# Fitting a minibinder to 4-oxalocrotonate tautomerase

An arginine stands near the start of a helix in 4-oxalocrotonate tautomerase from Youngiibacter, facing acidic side chains of a 69-residue minibinder. Every structure and binding effect described here is a computed prediction, not a measurement.

Target sequence: MVHVIIHIPRCSGHARKNQLISSLNYRLSSLLKMPDNAVHVIIYESEFRTDTASESCDFILGEAVTRIEMSSETRDEMASIFRDEAVKFSGIEGDKLTFVVRQVPGEFWYGRK

Starting binder: NQQRRERARRIIRRMLRILLRIIMRYNRIVHAYIDKYGSGTPEAQIMQAILEMLLDLYDFLEEMLRRLQ

This is the structural model for those sequences.
Amino acid sequence: MVHVIIHIPRCSGHARKNQLISSLNYRLSSLLKMPDNAVHVIIYESEFRTDTASESCDFILGEAVTRIEMSSETRDEMASIFRDEAVKFSGIEGDKLTFVVRQVPGEFWYGRK
Amino acid sequence: NQQRRERARRIIRRMLRILLRIIMRYNRIVHAYIDKYGSGTPEAQIMQAILEMLLDLYDFLEEMLRRLQ
């Protein structure tokens, strides 16, 4: 199981949000050699965000939570997939995109593994 | 009049549901193609352009629905 959580600014694009979910589900399950029902993608929209008025664009945070051990190469590819899809979705680039991989020891993981 | 606006809203909502299903299914087909043949082929570029056009159409209809509220 891998849960991907994405925090975006509030926006109206219903189909584009669903495309982001679908693209990440497909590309991450393909990368990890898992069935697509083993990768969940959740979007959170926020209205209350750090004011970035001194910068040209907003920011996006993505996190992957899993018990699966991954190589640094796999984590780098996951981050590359996240960045690619987040840019397509939002136009937000570079250091405004943060992706975190949180590997949880199996003894702390409850539910579907 | 208001009755025509309500009928227009119902039609657009149905179109949005159908279009979303097409977009979601097509998005996976595009990714499957890119996985197999790469993103640089003319076919992949055309498929991505078509997908973007479908997304733009959805956005347009969604805005029309909002204006009919």
């Amino acid at each position: 199981m891998v849960h991907v959580i994405i925090h975006i600014p509030r926006c109206s694009g219903h189909a584009r949000k669903n495309q982001l979910i679908s693209s990440l589900n497909y590309r991450l399950s393909s990368l990890l050699k898992m069935p697509d029902n083993a990768v969940h993608v959740i979007i959170y929209e926020s209205e209350f965000r750090t004011d970035t008025a001194s910068e040209s664009c907003d920011f996006i945070l993505g996190e992957a939570v899993t018990r699966i051990e991954m190589s640094s190469e796999t984590r780098d590819e996951m981050a590359s997939i996240f960045r690619d899809e987040a840019v397509k979705f939002s136009g937000i680039e570079g250091d405004k995109l943060t992706f975190v991989v949180r590997q949880v020891p199996g003894e702390f993981w409850y539910g579907r593994k | 009049n208001q009755q025509r606006r309500e009928r227009a809203r119902r039609i657009i909502r149905r179109m949005l549901r159908i279009l979303l299903r097409i977009i979601m299914r097509y998005n996976r087909i595009v990714h499957a193609y890119i996985d197999k043949y790469g993103s640089g082929t003319p076919e992949a570029q055309i498929m991505q352009a078509i997908l973007e056009m479908l997304l733009d159409l959805y956005d347009f209809l969604e805005e029309m629905l909002r204006r009919l509220q």

That arginine is target Arg16, which initially forms salt bridges with Glu52, Asp56 and Asp59 on the binder's helix 2. The binder's helix 1 follows the target helix from Ala15 to Arg27. Each round edits the current lead, at first the starting binder, and is compared with it. Edited residues always belong to the binder.

## The middle of the target helix and its flanks

Round 1. Met24 rests on target Asn18 and Ser22, while Ile50 has no steady target contact. What follows from Met24 to Leu and Ile50 to Thr?

Prediction: Computed binding goes up, and the variant becomes the current lead. Leu24 keeps only the Asn18 contact, and Thr50 stays out of the interface. Leucine's lower flexibility may help, but the contacts do not explain the gain, and neither edit can be credited alone.

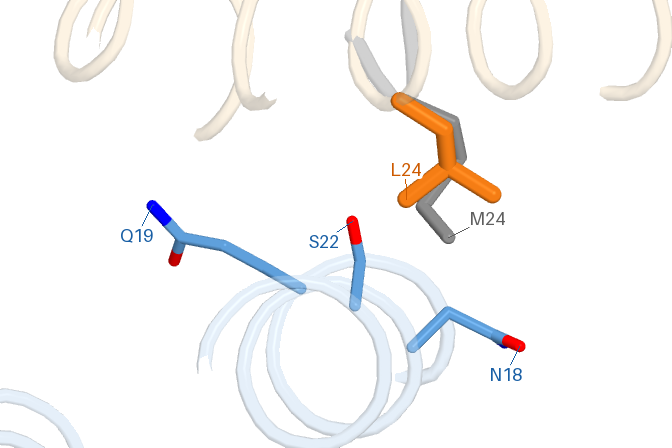
Met24 to Leu beside target Asn18, Gln19 and Ser22, with the old side chain gray, the new one orange and target residues blue. Throughout, dashed lines are the polar contacts of just the one model drawn; some don't hold up in repeat predictions, and the text doesn't count them.

Round 2. Ile23 grazes target Ala15, and Asp56 pairs with target Arg16. How do Ile23 to Leu and Asp56 to Ser fare?

Prediction: The variant underperforms in silico. Leu23 still only grazes Ala15, while neutral Ser56 scarcely reaches Arg16. The lost salt bridge is the likelier cause.

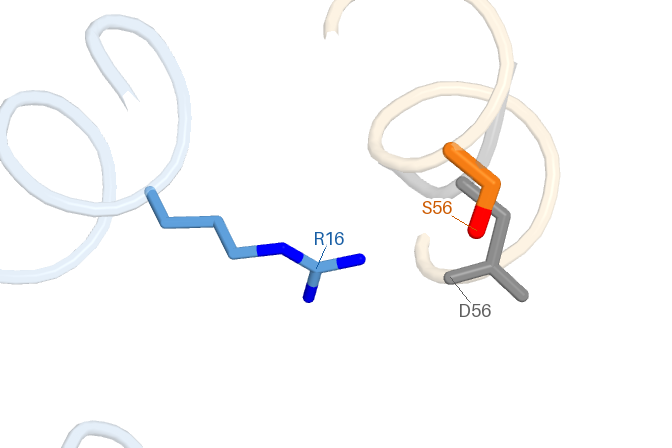
Asp56 to Ser beside target Arg16.

Round 3. Leu20 sits against target Ala15, and Leu55 against target Ala15, Arg16 and Gln19. Arg28 hydrogen-bonds to target Asn25 and pairs with target Asp36. What about Leu20 to Met, Arg28 to Lys and Leu55 to Asn?

Prediction: The modelled interaction gets much weaker, and no reliable binding arrangement emerges. Polar asparagine may suit the small nonpolar patch at Ala15 poorly, though any of the edits could contribute.

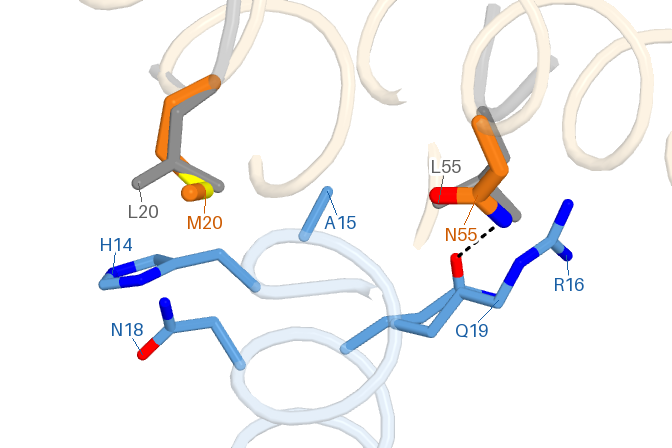
Leu55 to Asn and Leu20 to Met near target His14, Ala15, Arg16, Asn18 and Gln19.

Round 4. Leu24 lies against target Asn18, and Ala32 brushes target Tyr26. What do Leu24 to Phe and Ala32 to Ser do?

Prediction: The calculation disfavors them. Phe24 adds contact with target Ile21 and Ser22, including a backbone hydrogen bond to Ser22, and Ser32 meets Tyr26. However, binder Leu20 leaves target Ala15, and binder Asp56 and Asp59 lose their salt bridges to target Arg16. The bulky ring may nudge the binder out of register.

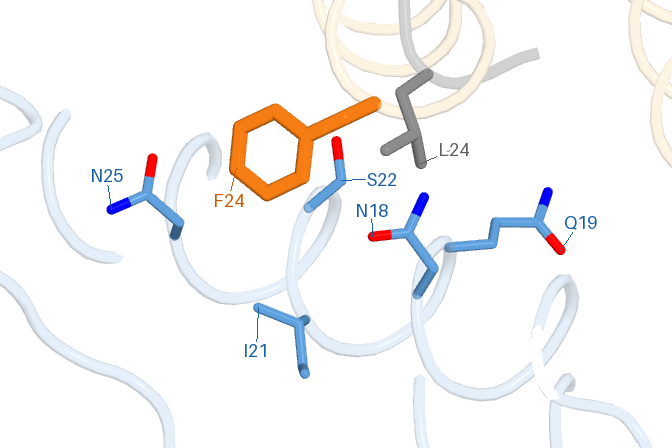
Leu24 to Phe among target Asn18, Gln19, Ile21, Ser22 and Asn25.

## From the target's Gly13 loop to Tyr26

Round 5. Leu20 and Leu55 share target Ala15, and Glu62 skims target Gly13 and His14. How does the binder respond to Leu20 to Ala, Leu55 to Asp and Glu62 to Asp?

Prediction: Computed binding drops steeply, leaving the binder's placement uncertain. Shrinking one leucine and giving the other position a charge plausibly strips the nonpolar cover from Ala15.

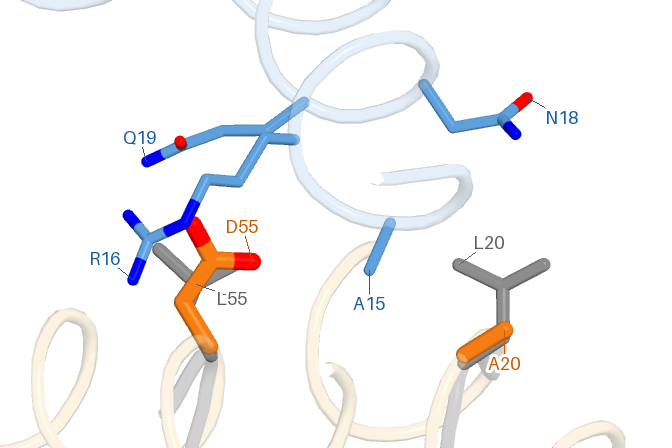
Leu55 to Asp and Leu20 to Ala, laid onto the current lead's pose, near target Ala15, Arg16, Asn18 and Gln19.

Round 6. Leu24 contacts target Asn18, Ala32 brushes target Tyr26, and Asp56 pairs with target Arg16. What comes of Leu24 to Phe, Ala32 to Glu and Asp56 to Glu?

Prediction: This combination scores below the current lead. Phe24 again reaches target Ile21 and Ser22, and Glu32 leans on Tyr26. Glu56 makes no steady contact, binder Asp59 loses its salt bridge, and binder Leu20 leaves target Ala15. The resemblance to round 4 points toward the shared phenylalanine.

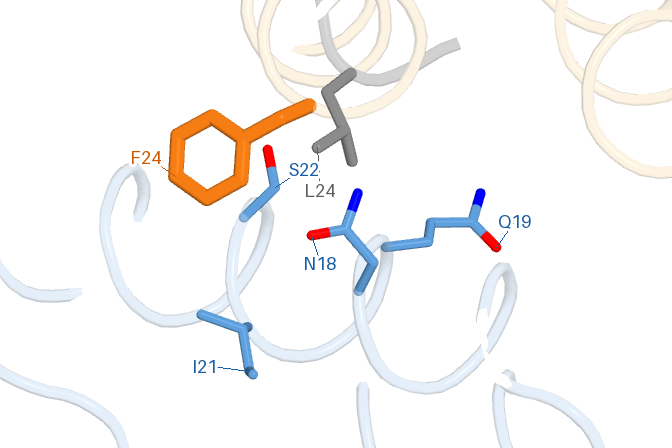
Leu24 to Phe beside target Asn18, Gln19, Ile21 and Ser22.

Round 7. Leu51 only just reaches target Gln19, and Glu62 skims target Gly13 and His14. Where do Leu51 to Tyr and Glu62 to Asp lead?

Prediction: The variant underperforms badly in silico, with no trustworthy pose. Such light original contacts explain little, though tyrosine may crowd the interface and aspartate may fall short of the loop.

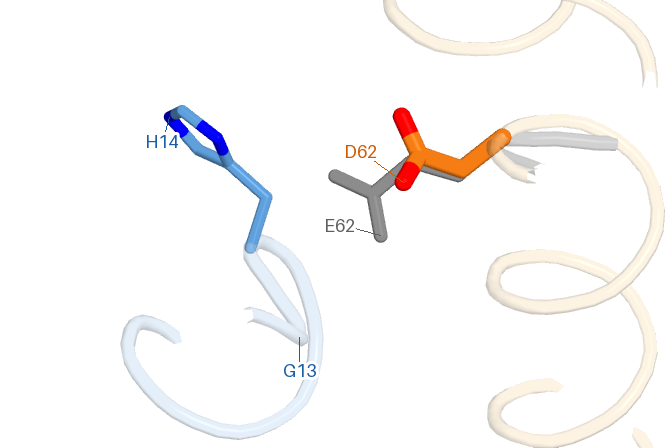
Glu62 to Asp, laid onto the current lead's pose, near target Gly13 and His14.

Round 8. His31 hydrogen-bonds to target Ser23 and nestles against target Tyr26 and Arg27, while Glu62 skims target Gly13 and His14. What is the effect of His31 to Tyr and Glu62 to Asp?

Prediction: The pair is strongly disfavored by the calculation. Tyr31 keeps the packing but trades the Ser23 hydrogen bond for bonds to target Glu85 and Lys88. Asp62 merely brushes target Ser12. The new bonds apparently fail to repay what these edits give up.

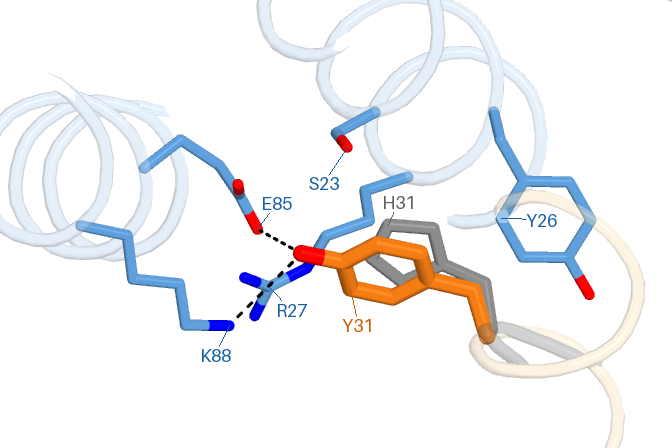
His31 to Tyr among target Ser23, Tyr26, Arg27, Glu85 and Lys88.

Round 9. Asp35 touches and hydrogen-bonds to target Tyr26, and Leu55 covers target Ala15, Arg16 and Gln19. What happens with Asp35 to Leu and Leu55 to Asp?

Prediction: The modelled interaction weakens sharply, and the binder cannot be placed with confidence. Leucine's side chain cannot hydrogen-bond, and aspartate, despite the nearby arginine, is probably a poor substitute for nonpolar packing.

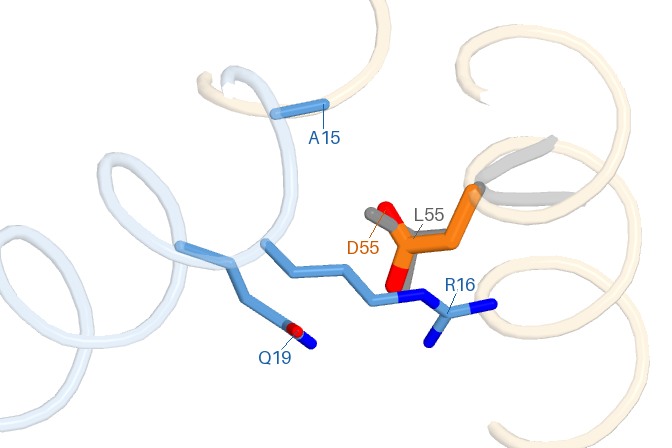
Leu55 to Asp, laid onto the current lead's pose, near target Ala15, Arg16 and Gln19.

## Around target His14, Ser23 and Asp36

Round 10. Leu20 meets target Ala15, Arg28 engages target Asn25 and Asp36, and Tyr58 lies on target His14 and Ala15. How do Leu20 to Phe, Arg28 to His and Tyr58 to Leu perform?

Prediction: They score far below the current lead. The pose shifts, with Phe20 now against target His14, Asn18 and Ile21, although Leu58 keeps the tyrosine's partners. His28 touches target Tyr26 and Asp36 without a salt bridge, and binder Asn27 loses its hydrogen bonds to target Ser22 and Ser23. Added bulk at position 20 may be displacing helix 1.

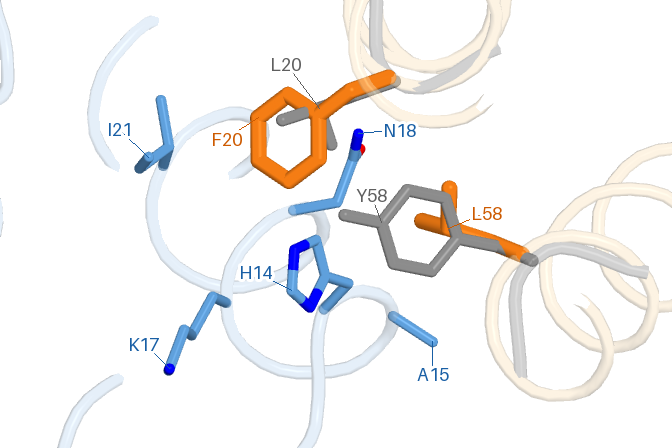
Leu20 to Phe and Tyr58 to Leu, with the old binder laid onto the new pose, near target His14, Ala15, Lys17, Asn18 and Ile21.

Round 11. Asn27 hydrogen-bonds to target Gln19, Ser22 and Ser23, and Leu55 covers target Ala15, Arg16 and Gln19. What results from Asn27 to Trp and Leu55 to Phe?

Prediction: Computed binding falls a long way, and no dependable complex forms. Both rings may be too large for their places, and tryptophan cannot reproduce asparagine's hydrogen bonding.

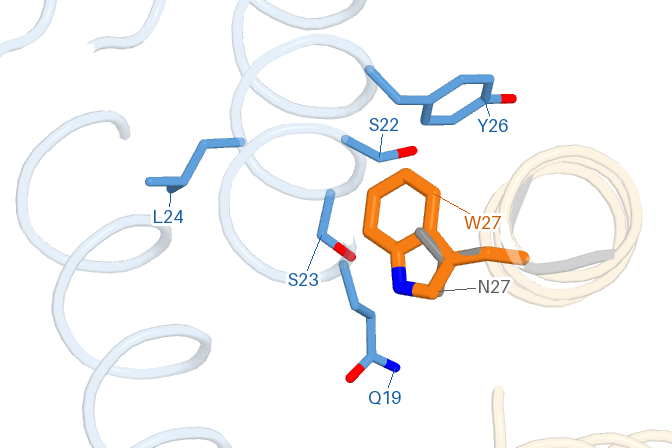
Asn27 to Trp, laid onto the current lead's pose, near target Gln19, Ser22, Ser23, Leu24 and Tyr26.

Round 12. Binder Leu16 has no steady target contact, Ala32 brushes target Tyr26, and Tyr58 lies on target His14 and Ala15. What do Leu16 to Met, Ala32 to Arg and Tyr58 to Ser bring?

Prediction: The variant outperforms the current lead in silico and replaces it. Arg32 lies against Tyr26, Ser58 hardly touches Ala15, and Met16 remains outside the interface. Binder Glu62 now hydrogen-bonds to the backbone of target Gly13 and His14. Removing the ring at position 58 may let the loop approach, but no edit is isolated.

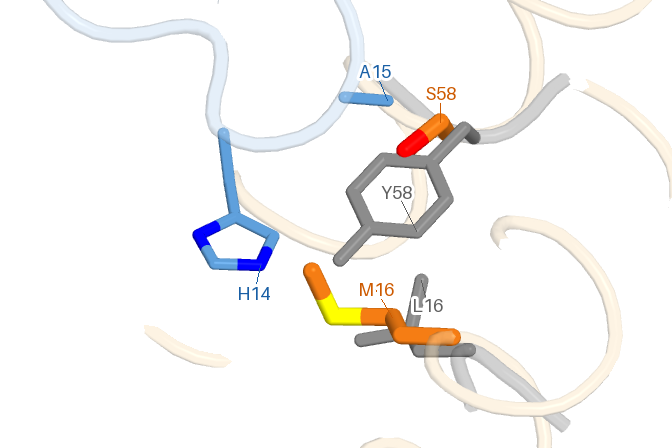
Tyr58 to Ser and Leu16 to Met, with target His14 and Ala15.

Round 13. Arg28 now rests on target Tyr26 and pairs with target Asp36, while His31 contacts target Ser23, Tyr26 and Arg27. What follows Arg28 to Asn and His31 to Tyr?

Prediction: The modelled interaction gets weaker. Asn28 hydrogen-bonds to target Ser22, and Tyr31 again to target Glu85 and Lys88. These bonds seem not to make up for the Asp36 salt bridge and histidine's hydrogen bond to Ser23.

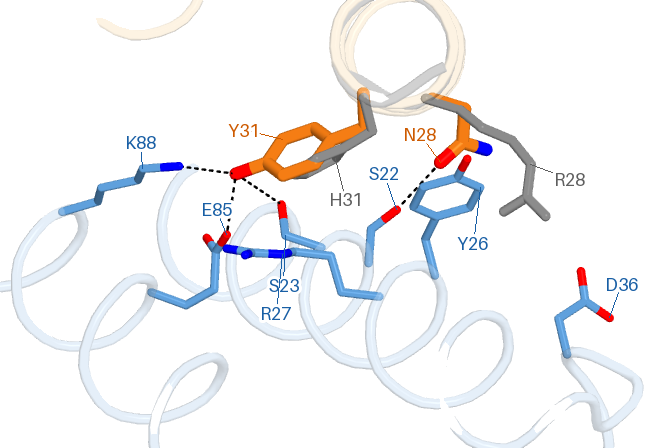
His31 to Tyr and Arg28 to Asn among target Ser22, Ser23, Tyr26, Arg27, Asp36, Glu85 and Lys88.

## Target Arg16, Gln19 and their neighbors

Round 14. Leu51 grazes target Gln19, while Glu52 and Asp56 pair with target Arg16. How do Leu51 to Phe, Glu52 to Asp and Asp56 to Glu turn out?

Prediction: The calculation heavily disfavors them. Both acids keep their charge but lose their salt bridges, suggesting that length matters. Phe51 settles against Gln19, possibly displacing binder Asn27 and Leu55, which lose their interactions with it.

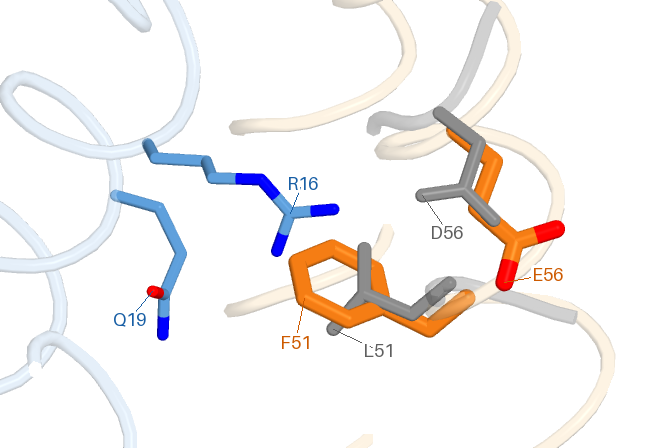
Leu51 to Phe and Asp56 to Glu beside target Arg16 and Gln19.

Round 15. Leu24 lies against target Asn18, and Arg32 against target Tyr26. What about Leu24 to Asn with Arg32 to Ala?

Prediction: The variant scores far below the current lead. Both new side chains make only glancing contact, binder Leu20 comes off Asn18, and binder Asp35 loses its packing against Tyr26. Helix 1 appears to loosen in both regions.

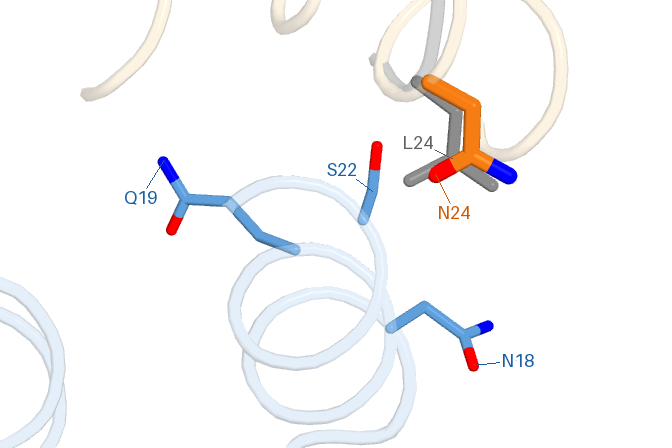
Leu24 to Asn near target Asn18, Gln19 and Ser22.

Round 16. Asn27 hydrogen-bonds to target Gln19 and Ser23, and Arg66 skims target Ser12. What do Asn27 to Tyr and Arg66 to Thr change?

Prediction: Computed binding goes down sharply, with no convincing placement. As in round 11, a large ring at position 27 probably does not fit, although Thr66 could contribute.

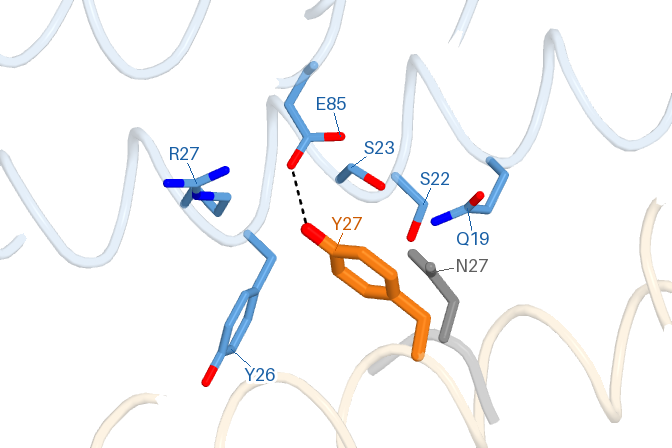
Asn27 to Tyr near target Gln19, Ser22, Ser23, Tyr26, Arg27 and Glu85.

Round 17. Asn27 hydrogen-bonds to target Gln19 and Ser23, Glu52 pairs with target Arg16, and Glu62 holds the backbone of target Gly13 and His14. How do Asn27 to Ser, Glu52 to Trp and Glu62 to Thr compare?

Prediction: They underperform in silico by a wide margin. Ser27 preserves the hydrogen bonds, but Trp52 only grazes Arg16 and Thr62 only brushes target Ser12. Removing the glutamates is the likelier cost.

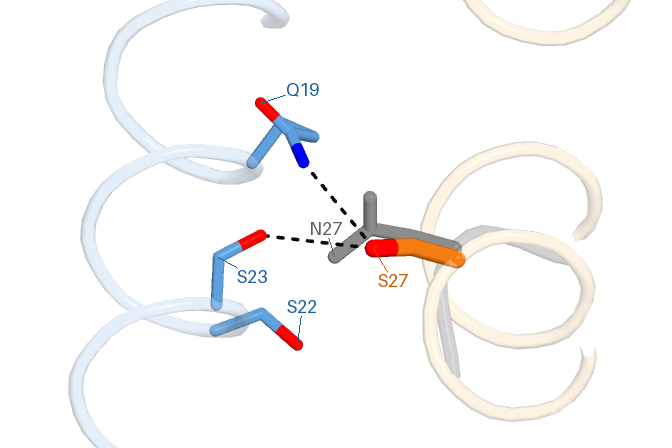
Asn27 to Ser beside target Gln19, Ser22 and Ser23.

Round 18. Asp35 hydrogen-bonds to target Tyr26, and Leu55 covers target Ala15, Arg16 and Gln19. What is the result of Asp35 to Glu and Leu55 to Arg?

Prediction: The modelled interaction becomes far weaker, and the pose is unresolved. Arg55 would bring positive charge beside Arg16, while the longer Glu35 may overshoot Tyr26.

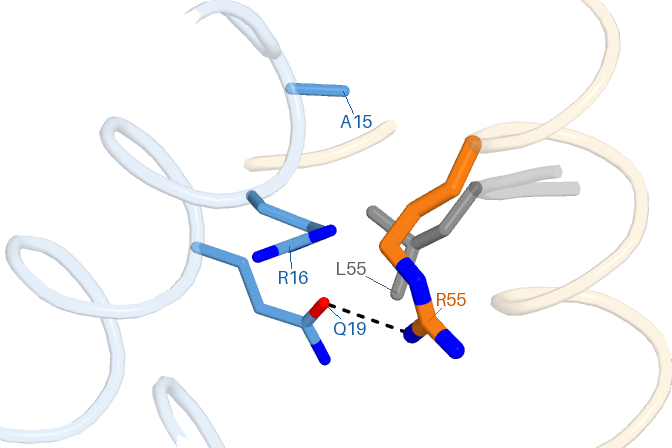
Leu55 to Arg near target Ala15, Arg16 and Gln19.

## The whole interface

The best design comes from round 12 and carries Leu16 to Met, Met24 to Leu, Ala32 to Arg, Ile50 to Thr and Tyr58 to Ser. Its computed binding is far above the starting binder's, and its interface is predicted with confidence.

Final binder: NQQRRERARRIIRRMMRILLRIILRYNRIVHRYIDKYGSGTPEAQIMQATLEMLLDLSDFLEEMLRRLQ

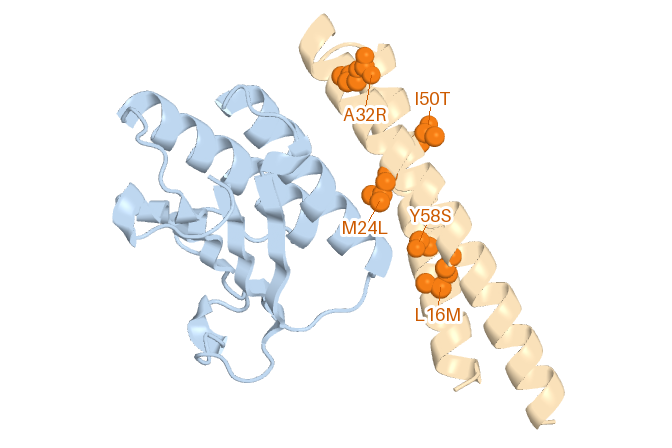
The final complex, with the target pale blue, the binder pale orange and side chains that differ from the start as orange spheres.

Because edits always come in groups, preferences at single positions are inferences. On helix 2, the predictions favor Glu52, Asp56 and Asp59 around target Arg16, with Leu55 covering target Ala15, Arg16 and Gln19. They also favor the reach of Glu62 toward the target's Gly13 and His14 backbone, accompanied by a small Ser58.

On helix 1, they favor leucines at 20 and 24 against target Ala15 and Asn18, a compact polar residue at 27 for target Gln19 and Ser23, and His31 beside target Ser23. Arg28 pairs with target Asp36 and joins His31, Arg32 and Asp35 around target Tyr26.

The predictions disfavor aromatic bulk at binder positions 20, 24, 27 and 51, tyrosine at 31, and every replacement tried for Leu55. They also argue against changing the length of the acids at 52, 56 and 62, even when the charge is kept.